Designing a nanobody against a Geomonas WYL domain-containing protein

The target is a WYL domain-containing protein from Geomonas, possibly a single domain of it.

Target sequence: MATNKAEQIKEIVKASIWATPSVADQPSVRLVRWSVMQTTEGHQHFVGYNVDGREGRVSTEIQCFNPKTAQGLTRSGRIYQLVGPAGHDSDGLWVWNNLANARKLQWWDVTEEFQRLLRDEAE

Starting nanobody: QVQLQESGGGLVAAGGSLRLSCAASGNTSGVLEMGWYRQAPGKERELVASITIDGITNYADSVKGRFTISRDNAKNTVYLAMASLKPEDTAVYYCAAKALRADGPGYPDFIPRYYWGQGTQVTVSS

The predicted pose of the binder on its target:
């Protein structure tokens, strides 16, 4: 077992390069207790609980977001459907915190920005 | 795809000591945290102690000062040294591992996975 978090993450990514076809298996994700995190490079990520897969999850970079449907297209090609109110899923946040620490990312929570967009469309 | 094999449980008199072991095998890449949970009859499963790959530990208040979690990275094994055991510590003790997994080729999403052992009985007699 590797003793360094960054080395563990490199091993995970290396192993997943040969794993196929995960996007075809789940091309869309319904996400509850969702949050959105933004890095200093401007990349935004959904964090939450994938209802259908029954696991916490951190998406790839959000490429566009439609507040009328609450759907986001992410870099992997998956469509993320935000369901219910924003929240704090402990498993999704665990993933985010470990990734951010290992990659030495500076980031902040921008969930309120997305909540505002959704509220504005409902009115 | 992570197997956890527990050992070291048993019957012990109050005030005594036990040492639990849990060996992880299979695809252990990305296992960032391991630990022990326990479940007594009629109660919910509760965290006892956990340890990260960086050596950061966390203990339930009820066991602080009496239990010590440690790991041997070379053997993919965690240990729970239990001292000053009380009848209230009687439970099935489960080893758990929390792994970071990639979901997708190339630029993947990331997800957590939990793995559990079968449990080992610890009984503390008065």
């Amino acid at each position: 077992m590797a003793t360094n978090k960054a080395e563990q993450i490199k091993e995970i990514v290396k192993a997943s390069i040969w794993a196929t076809p995960s996007v075809a298996d789940q091309p869309s994700v319904r996400l509850v207790r969702w949050s959105v995190m933004q890095t200093t490079e401007g990349h935004q990520h959904f964090v939450g609980y994938n209802v259908d897969g029954r696991e916490g999850r951190v998406s790839t970079e959000i490429q566009c977001f439609n507040p009328k449907t609450a759907q986001g297209l992410t870099r992997s090609g998956r469509i993320y459907q935000l369901v219910g109110p924003a929240g704090h899923d402990s498993d999704g946040l665990w993933v985010w915190n470990n990734l951010a620490n290992a990659r030495k990312l500076q980031w902040w929570d921008v969930t309120e920005e997305f909540q505002r967009l959704l509220r504005d469309e409902a009115e | 795809q992570v197997q956890l094999q527990e050992s070291g449980g048993g019957l012990v008199a109050a005030g005594g000591s036990l040492r639990l072991s849990c060996a992880a095998s299979g695809n252990t890449s990305g296992v960032l945290e391991m630990g022990w949970y326990r479940q007594a009859p009629g109660k919910e499963r509760e965290l006892v102690a956990s340890i990260t790959i960086d050596g950061i530990t966390n203990y339930a208040d009820s066991v602080k000062g009496r239990f010590t979690i440690s790991r041997d990275n070379a053997k993919n094994t965690v240990y729970l040294a239990m001292a000053s055991l009380k009848p209230e510590d009687t439970a099935v003790y489960y080893c758990a591992a929390k792994a970071l997994r990639a979901d997708g080729p190339g630029y993947p999403d990331f997800i957590p996975r939990y793995y559990w052992g079968q449990g080992t009985q610890v009984t503390v007699s008065s």

Numbering runs sequentially along each chain rather than by an antibody scheme. All structures here are computer models, and all effects on binding are predicted from them, not measured.

The starting design sits against helices and strands of the target, mainly through its CDR3 loop. Its Leu100, Phe110 and Pro112 meet a hydrophobic surface that includes target Ile9, Ile12, Val13, Trp94, Val95 and Leu99. Its Asp103 and Asp109 pair with target Arg57 and Arg78. CDR1 and CDR2 lie along the helix carrying target Lys5 and Gln8. Each design below is made from, and compared with, the best design so far.

1. What happens on mutating Phe110 to Arg in CDR3? Prediction: binding is greatly reduced. The binder's phenylalanine packs against target Val13 and Leu99, and its backbone hydrogen-bonds to that of target Val58. With arginine, the model finds no reliable placement for the nanobody. This nonpolar site probably cannot accommodate a charge.

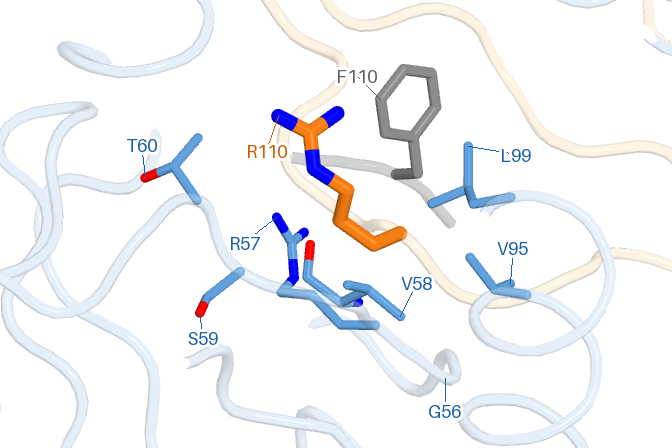
Phe110 to Arg, laid onto the earlier pose near target Val58, Val95 and Leu99, with the old side chain gray, the new one orange and target residues blue. Only one of the repeated predictions is pictured each time, with dashes for its possible hydrogen bonds; some don't hold up in repeat predictions, and the text doesn't count them.

2. How does Asp103 to Thr in CDR3 fare? Prediction: it comes out behind. Aspartate forms salt bridges with target Arg57 and Arg78, whereas threonine only hydrogen-bonds to Arg78 and, through its backbone, to target Thr20. Binder Ser29 and Ala102 gain contacts while binder Leu100 loses target Ile9. The gains apparently do not replace the charge pairing.

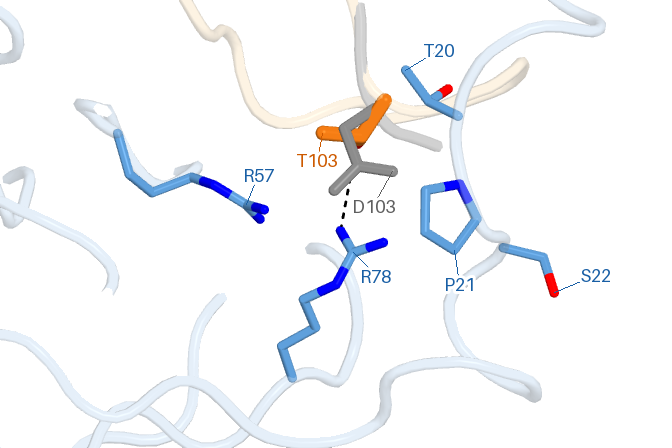
Asp103 to Thr, with target Thr20, Arg57 and Arg78.

3. What about Arg101 to Glu with Pro105 to Thr, both in CDR3? Prediction: the pair is very harmful. The original residues only graze target Ile12 and Ile17, respectively, yet the variant has no dependable pose. Such light contacts do not explain the result. Reversing a charge or loosening the loop could each be responsible.

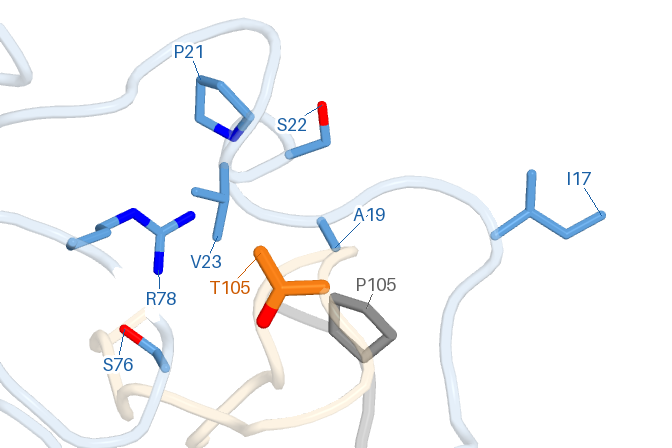
Pro105 to Thr, with target Ile17, Ser22 and Arg78.

4. What follows from Ala102 to Asp with Tyr107 to Asp in CDR3? Prediction: binding is sharply diminished. The alanine brushes target Ile12 and Ser16, and the tyrosine rests on target Arg75. With the aspartates, docking becomes uncertain. A charge beside a hydrophobic helix face may be costly, as may losing the ring, but the effects cannot be separated.

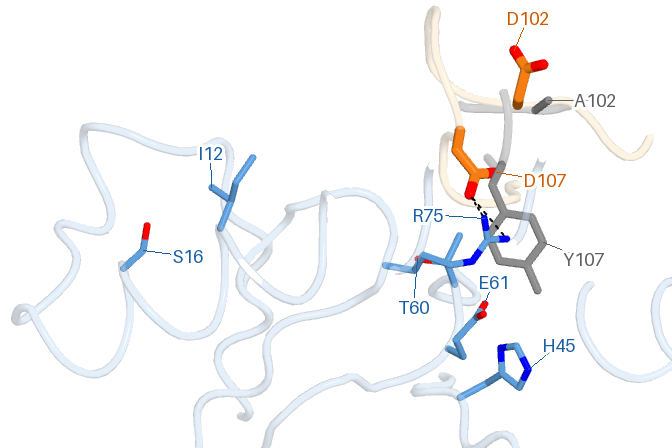
Tyr107 to Asp and Ala102 to Asp, with target Ile12, Ser16 and Arg75.

5. How does Tyr107 to Gly with Tyr114 to Phe in CDR3 compare? Prediction: it falls far behind, with no convincing pose. Glycine removes the ring that lies on target Arg75, while phenylalanine lacks the hydroxyl that can hydrogen-bond to target Asp91. Either loss could matter.

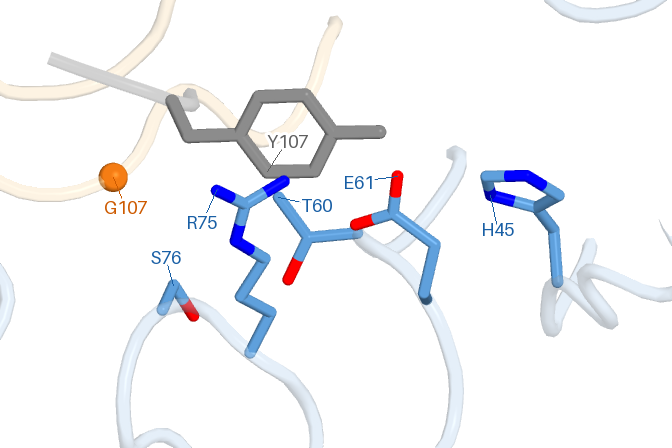
Tyr107 to Gly, with target Thr60, Glu61 and Arg75.

6. What does Gly104 to Leu do in CDR3? Prediction: it is harmful. Glycine sits lightly against target Ser16, and leucine merely skims target Thr20 and Arg78, although binder Asp109 adds packing on target Arg57. The larger side chain finds little to hold and may disturb a turn that suits glycine.

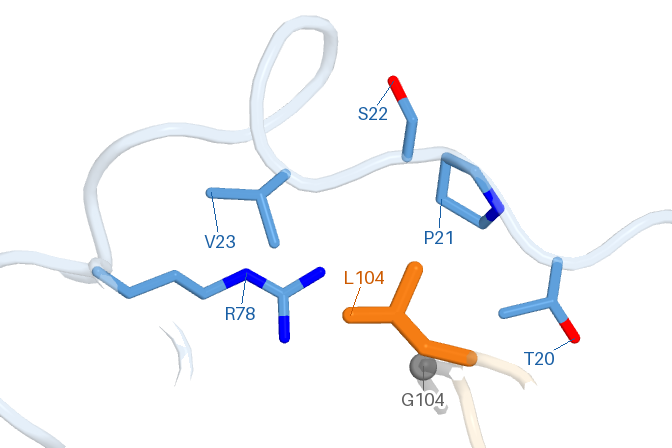
Gly104 to Leu, with target Thr20, Ser22 and Arg78.

7. What is the effect of Lys98 to Val with Pro105 to Gly in CDR3? Prediction: binding drops steeply, and the model cannot settle on a pose. The lysine pairs with target Asp91 and lies against target Trp94, while the proline hardly reaches target Ile17. Valine lacks lysine's charge and reach, and glycine adds flexibility, so the cause stays open.

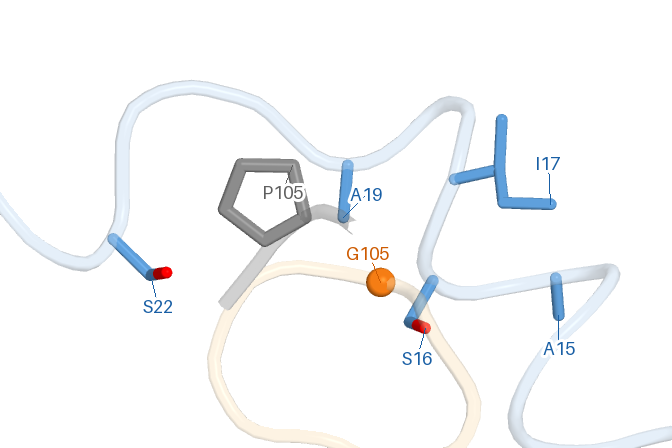
Pro105 to Gly, laid onto the earlier pose near target Ser16, Ile17 and Ser22.

8. How does Ala99 to Phe in CDR3 turn out? Prediction: it is strongly harmful. Alanine makes only glancing contact with target Trp94, and phenylalanine leaves the complex without a credible arrangement. The ring may crowd the interface or reshape the base of the loop.

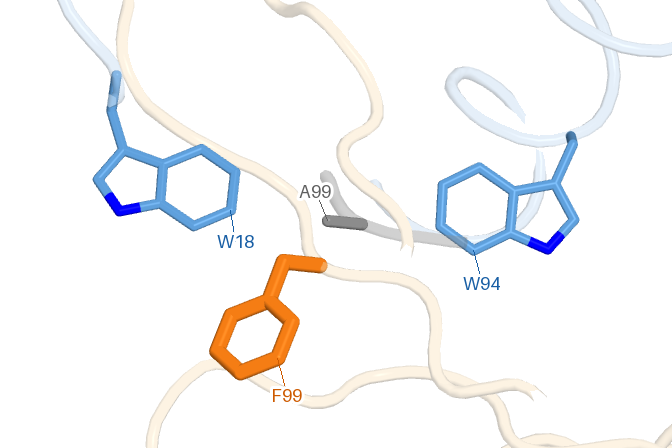
Ala99 to Phe, with target Trp18 and Trp94.

9. What happens with Lys98 to Arg in CDR3? Prediction: binding is essentially unchanged. Arginine keeps the salt bridge to target Asp91 and the packing on target Trp94, and binder Asp109 adds packing on target Arg78. Either long, positive side chain seems to serve. The starting design remains the best design so far.

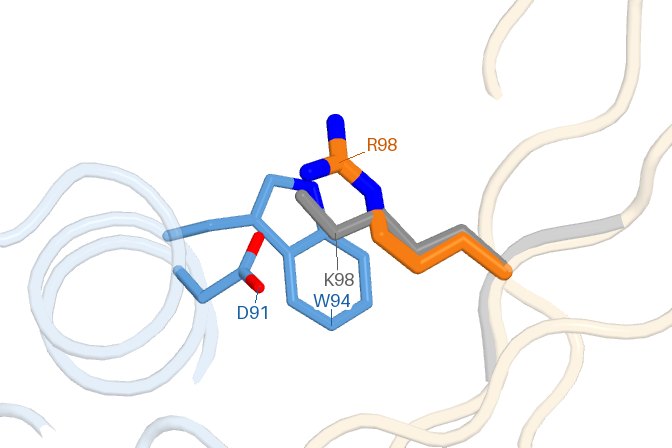
Lys98 to Arg, with target Asp91 and Trp94.

10. What about Phe110 to Ala in CDR3? Prediction: the design comes out far behind and has no trustworthy pose. Alanine is nonpolar but too short to replace the ring against target Val13 and Leu99. Together with the arginine result, this suggests that the site needs both bulk and hydrophobicity.

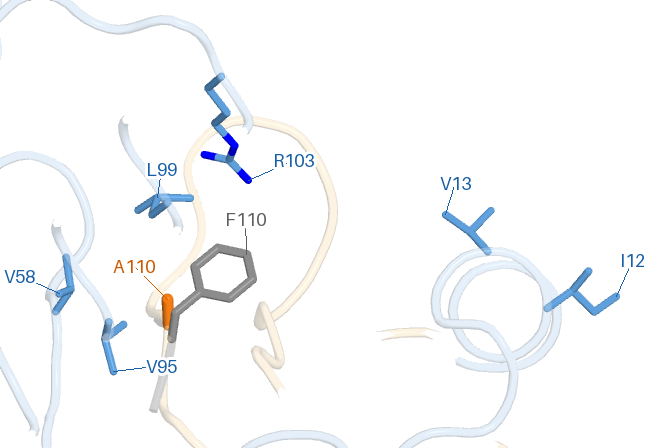
Phe110 to Ala, with target Ile12, Val13 and Leu99.

11. How does Leu32 to His in CDR1 fare? Prediction: binding is much reduced. Leucine nestles among target Gln8, Trp94 and Asn98, whereas the histidine variant cannot be placed reliably. A polar ring may be a poor substitute for hydrocarbon beside the tryptophan.

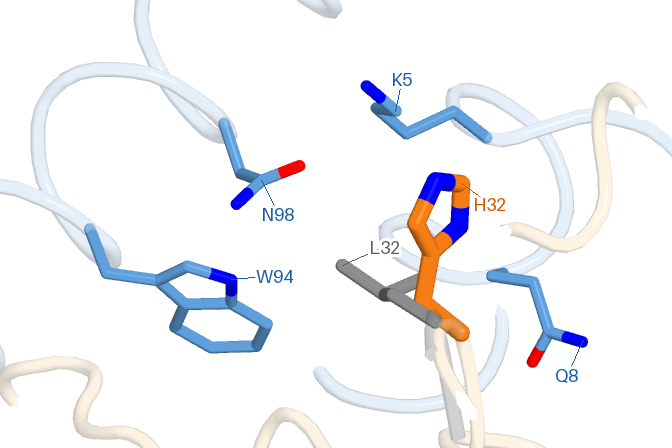
Leu32 to His, laid onto the earlier pose near target Gln8, Trp94 and Asn98.

12. What follows from Asp109 to Leu in CDR3? Prediction: it is highly harmful, leaving the pose unresolved. Aspartate bridges to target Arg57 and Arg78, touches target Ser59, and hydrogen-bonds to target Tyr80 and the backbone of target Thr60. Leucine is similar in shape but cannot supply these polar interactions, which probably explains the loss.

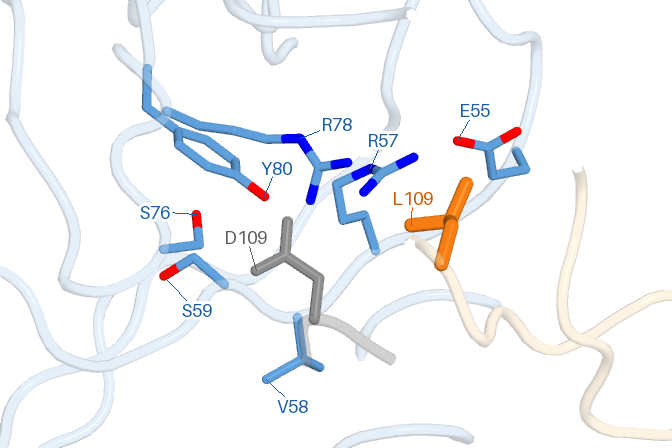
Asp109 to Leu, laid onto the earlier pose near target Arg57, Arg78 and Tyr80.

13. What does Thr28 to Ala do in CDR1? Prediction: it is helpful. Threonine only brushes target Gln8, and alanine makes no consistent target contact. Binder Ile53 in CDR2 now packs on that glutamine, so the benefit may be indirect, though the contacts do not establish a cause. This becomes the best design so far, and Ala28 is carried forward.

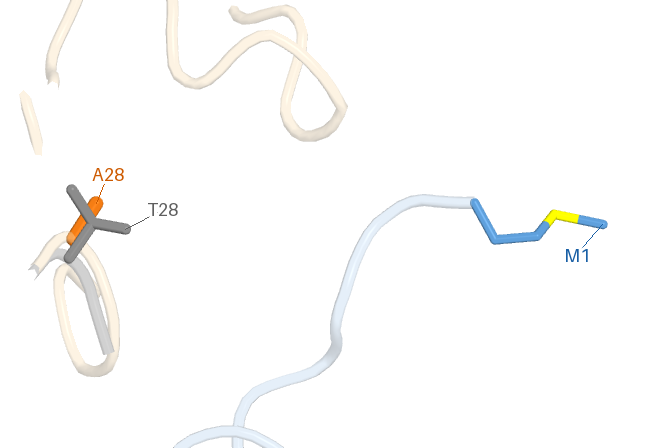
Thr28 to Ala, with target Met1.

14. How does Leu100 to Lys with Arg101 to Met in CDR3 compare? Prediction: binding is severely diminished, and no clear pose emerges. The leucine fits among target Ile9, Ile12, Trp94 and Val95, while the arginine scarcely meets target Ile12. Burying lysine's charge is a plausible cause, but neither mutation is tested alone.

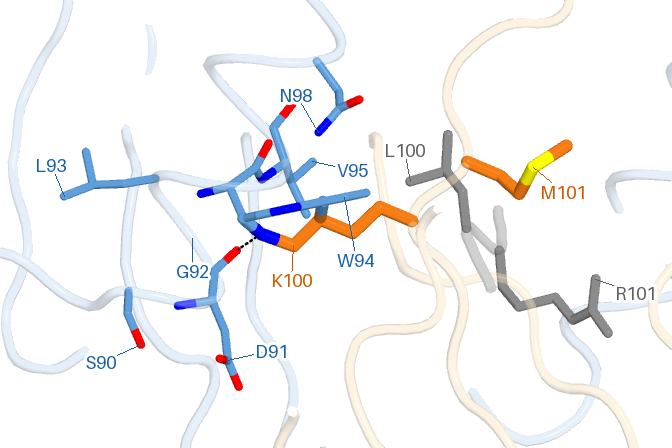
Leu100 to Lys and Arg101 to Met, with target Asp91, Trp94 and Val95.

15. What is the effect of Pro112 to Asn in CDR3? Prediction: binding is improved. Proline packs against target Gly56, Asp91, Trp94 and Val95. Asparagine keeps the packing on the last three and adds hydrogen bonds to Asp91 and the Gly56 backbone, including a backbone-to-backbone link. Unlike proline, it has a backbone NH to offer the target's strand. These gains appear to outweigh the lost salt bridge between binder Lys98 and target Asp91. The best design so far now carries Ala28 and Asn112.

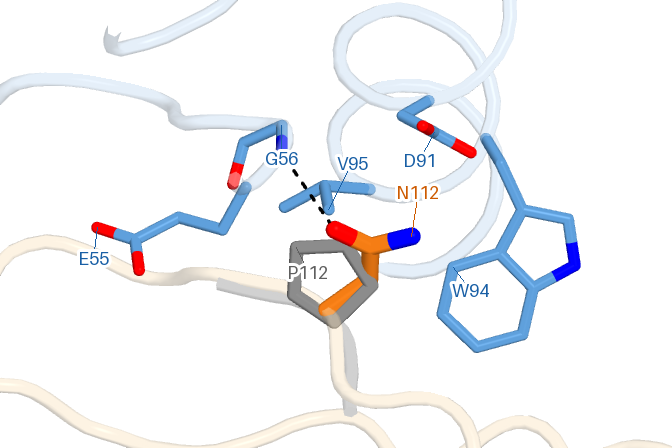
Pro112 to Asn, with target Gly56, Asp91, Trp94 and Val95.

16. What about Asp103 to Glu with Ile111 to Tyr in CDR3? Prediction: together they are harmless but bring no clear gain. Glutamate retains the salt bridges to target Arg57 and Arg78 and stays near the like-charged target Glu55, but gives up hydrogen bonds to target Ser22 and Arg78. Tyrosine keeps isoleucine's packing on Glu55 but not on Arg57. Preserving the charge may be what counts. Neither mutation is kept.

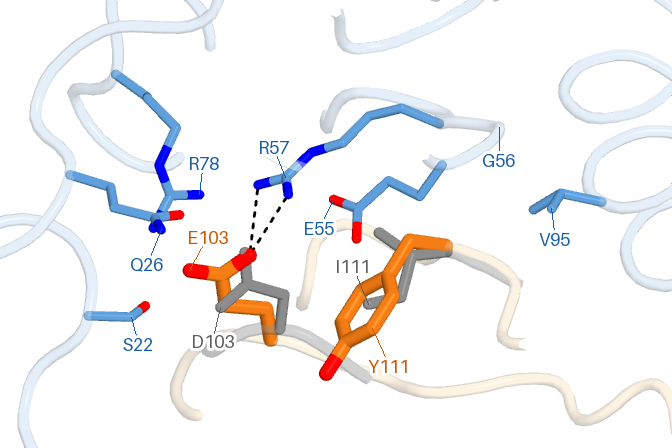
Asp103 to Glu and Ile111 to Tyr, with target Glu55, Arg57 and Arg78.

17. How does Gly104 to Phe in CDR3 turn out? Prediction: it comes out behind. In the best design so far, the glycine backbone hydrogen-bonds to target Ser16 and Ser22. Phenylalanine trades these bonds for packing on target Val23, while binder Gly30 loses its hydrogen bond to target Gln8. As with leucine, bulk seems to disturb this turn.

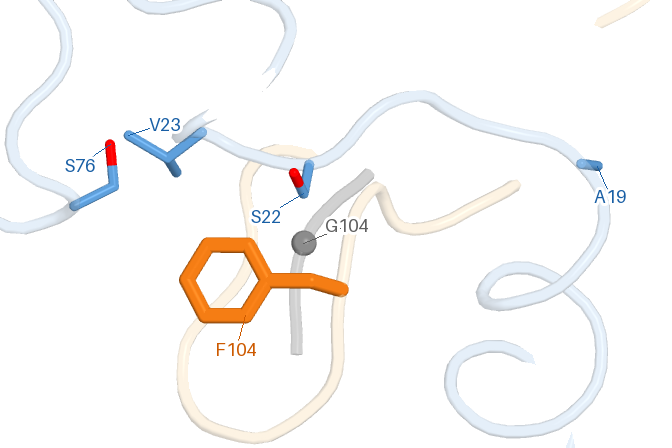
Gly104 to Phe, with target Ala19, Ser22 and Val23.

18. What happens with Leu32 to Phe in CDR1 and Gly106 to Leu in CDR3? Prediction: the pair boosts binding. Phenylalanine keeps leucine's contacts with target Lys5, Gln8, Trp94 and Asn98 and also reaches target Ile9. Binder Glu33 gains packing on target Trp94, while binder Ile53 loses target Asn4. Position 106 goes from grazing target Val13 to no lasting contact. A larger nonpolar ring may fill the site better, but neither mutation can be credited alone. Both are kept.

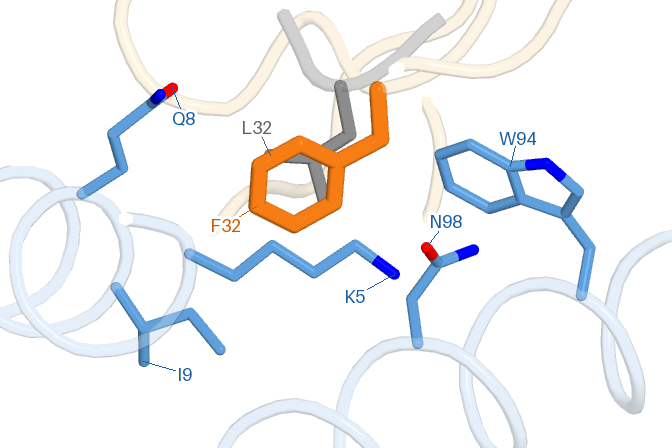
Leu32 to Phe, with target Lys5, Gln8, Ile9, Trp94 and Asn98.

The best design overall combines Thr28 to Ala, Leu32 to Phe, Gly106 to Leu and Pro112 to Asn. It has a confidently modelled interface and comes out far ahead of the start in the prediction.

Final nanobody: QVQLQESGGGLVAAGGSLRLSCAASGNASGVFEMGWYRQAPGKERELVASITIDGITNYADSVKGRFTISRDNAKNTVYLAMASLKPEDTAVYYCAAKALRADGPLYPDFINRYYWGQGTQVTVSS

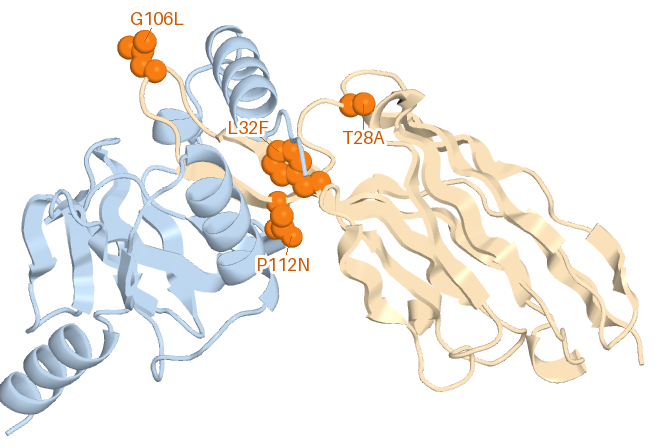
The final complex, with the target pale blue, the binder pale orange and the side chains that differ from the start as orange spheres.

The predictions favor a binder that covers the target's hydrophobic helix faces with substantial nonpolar side chains: Phe110 against target Val13 and Leu99, Leu100 among target Ile9, Ile12, Trp94 and Val95, and leucine or phenylalanine at binder position 32 beside target Trp94. They favor acidic residues at binder positions 103 and 109, facing target Arg57 and Arg78, and asparagine at 112, bonding to target Gly56 and Asp91. Lysine and arginine both suit binder position 98, and small residues suit 28, 99 and 104.

The predictions argue against charged or polar groups at the hydrophobic anchors, shrinking binder Phe110, removing either acidic charge, and adding bulk at binder positions 99 or 104. Binder Arg101, Ala102, Pro105, Tyr107 and Tyr114 are best retained for now, although they are changed only in pairs and their individual roles remain uncertain.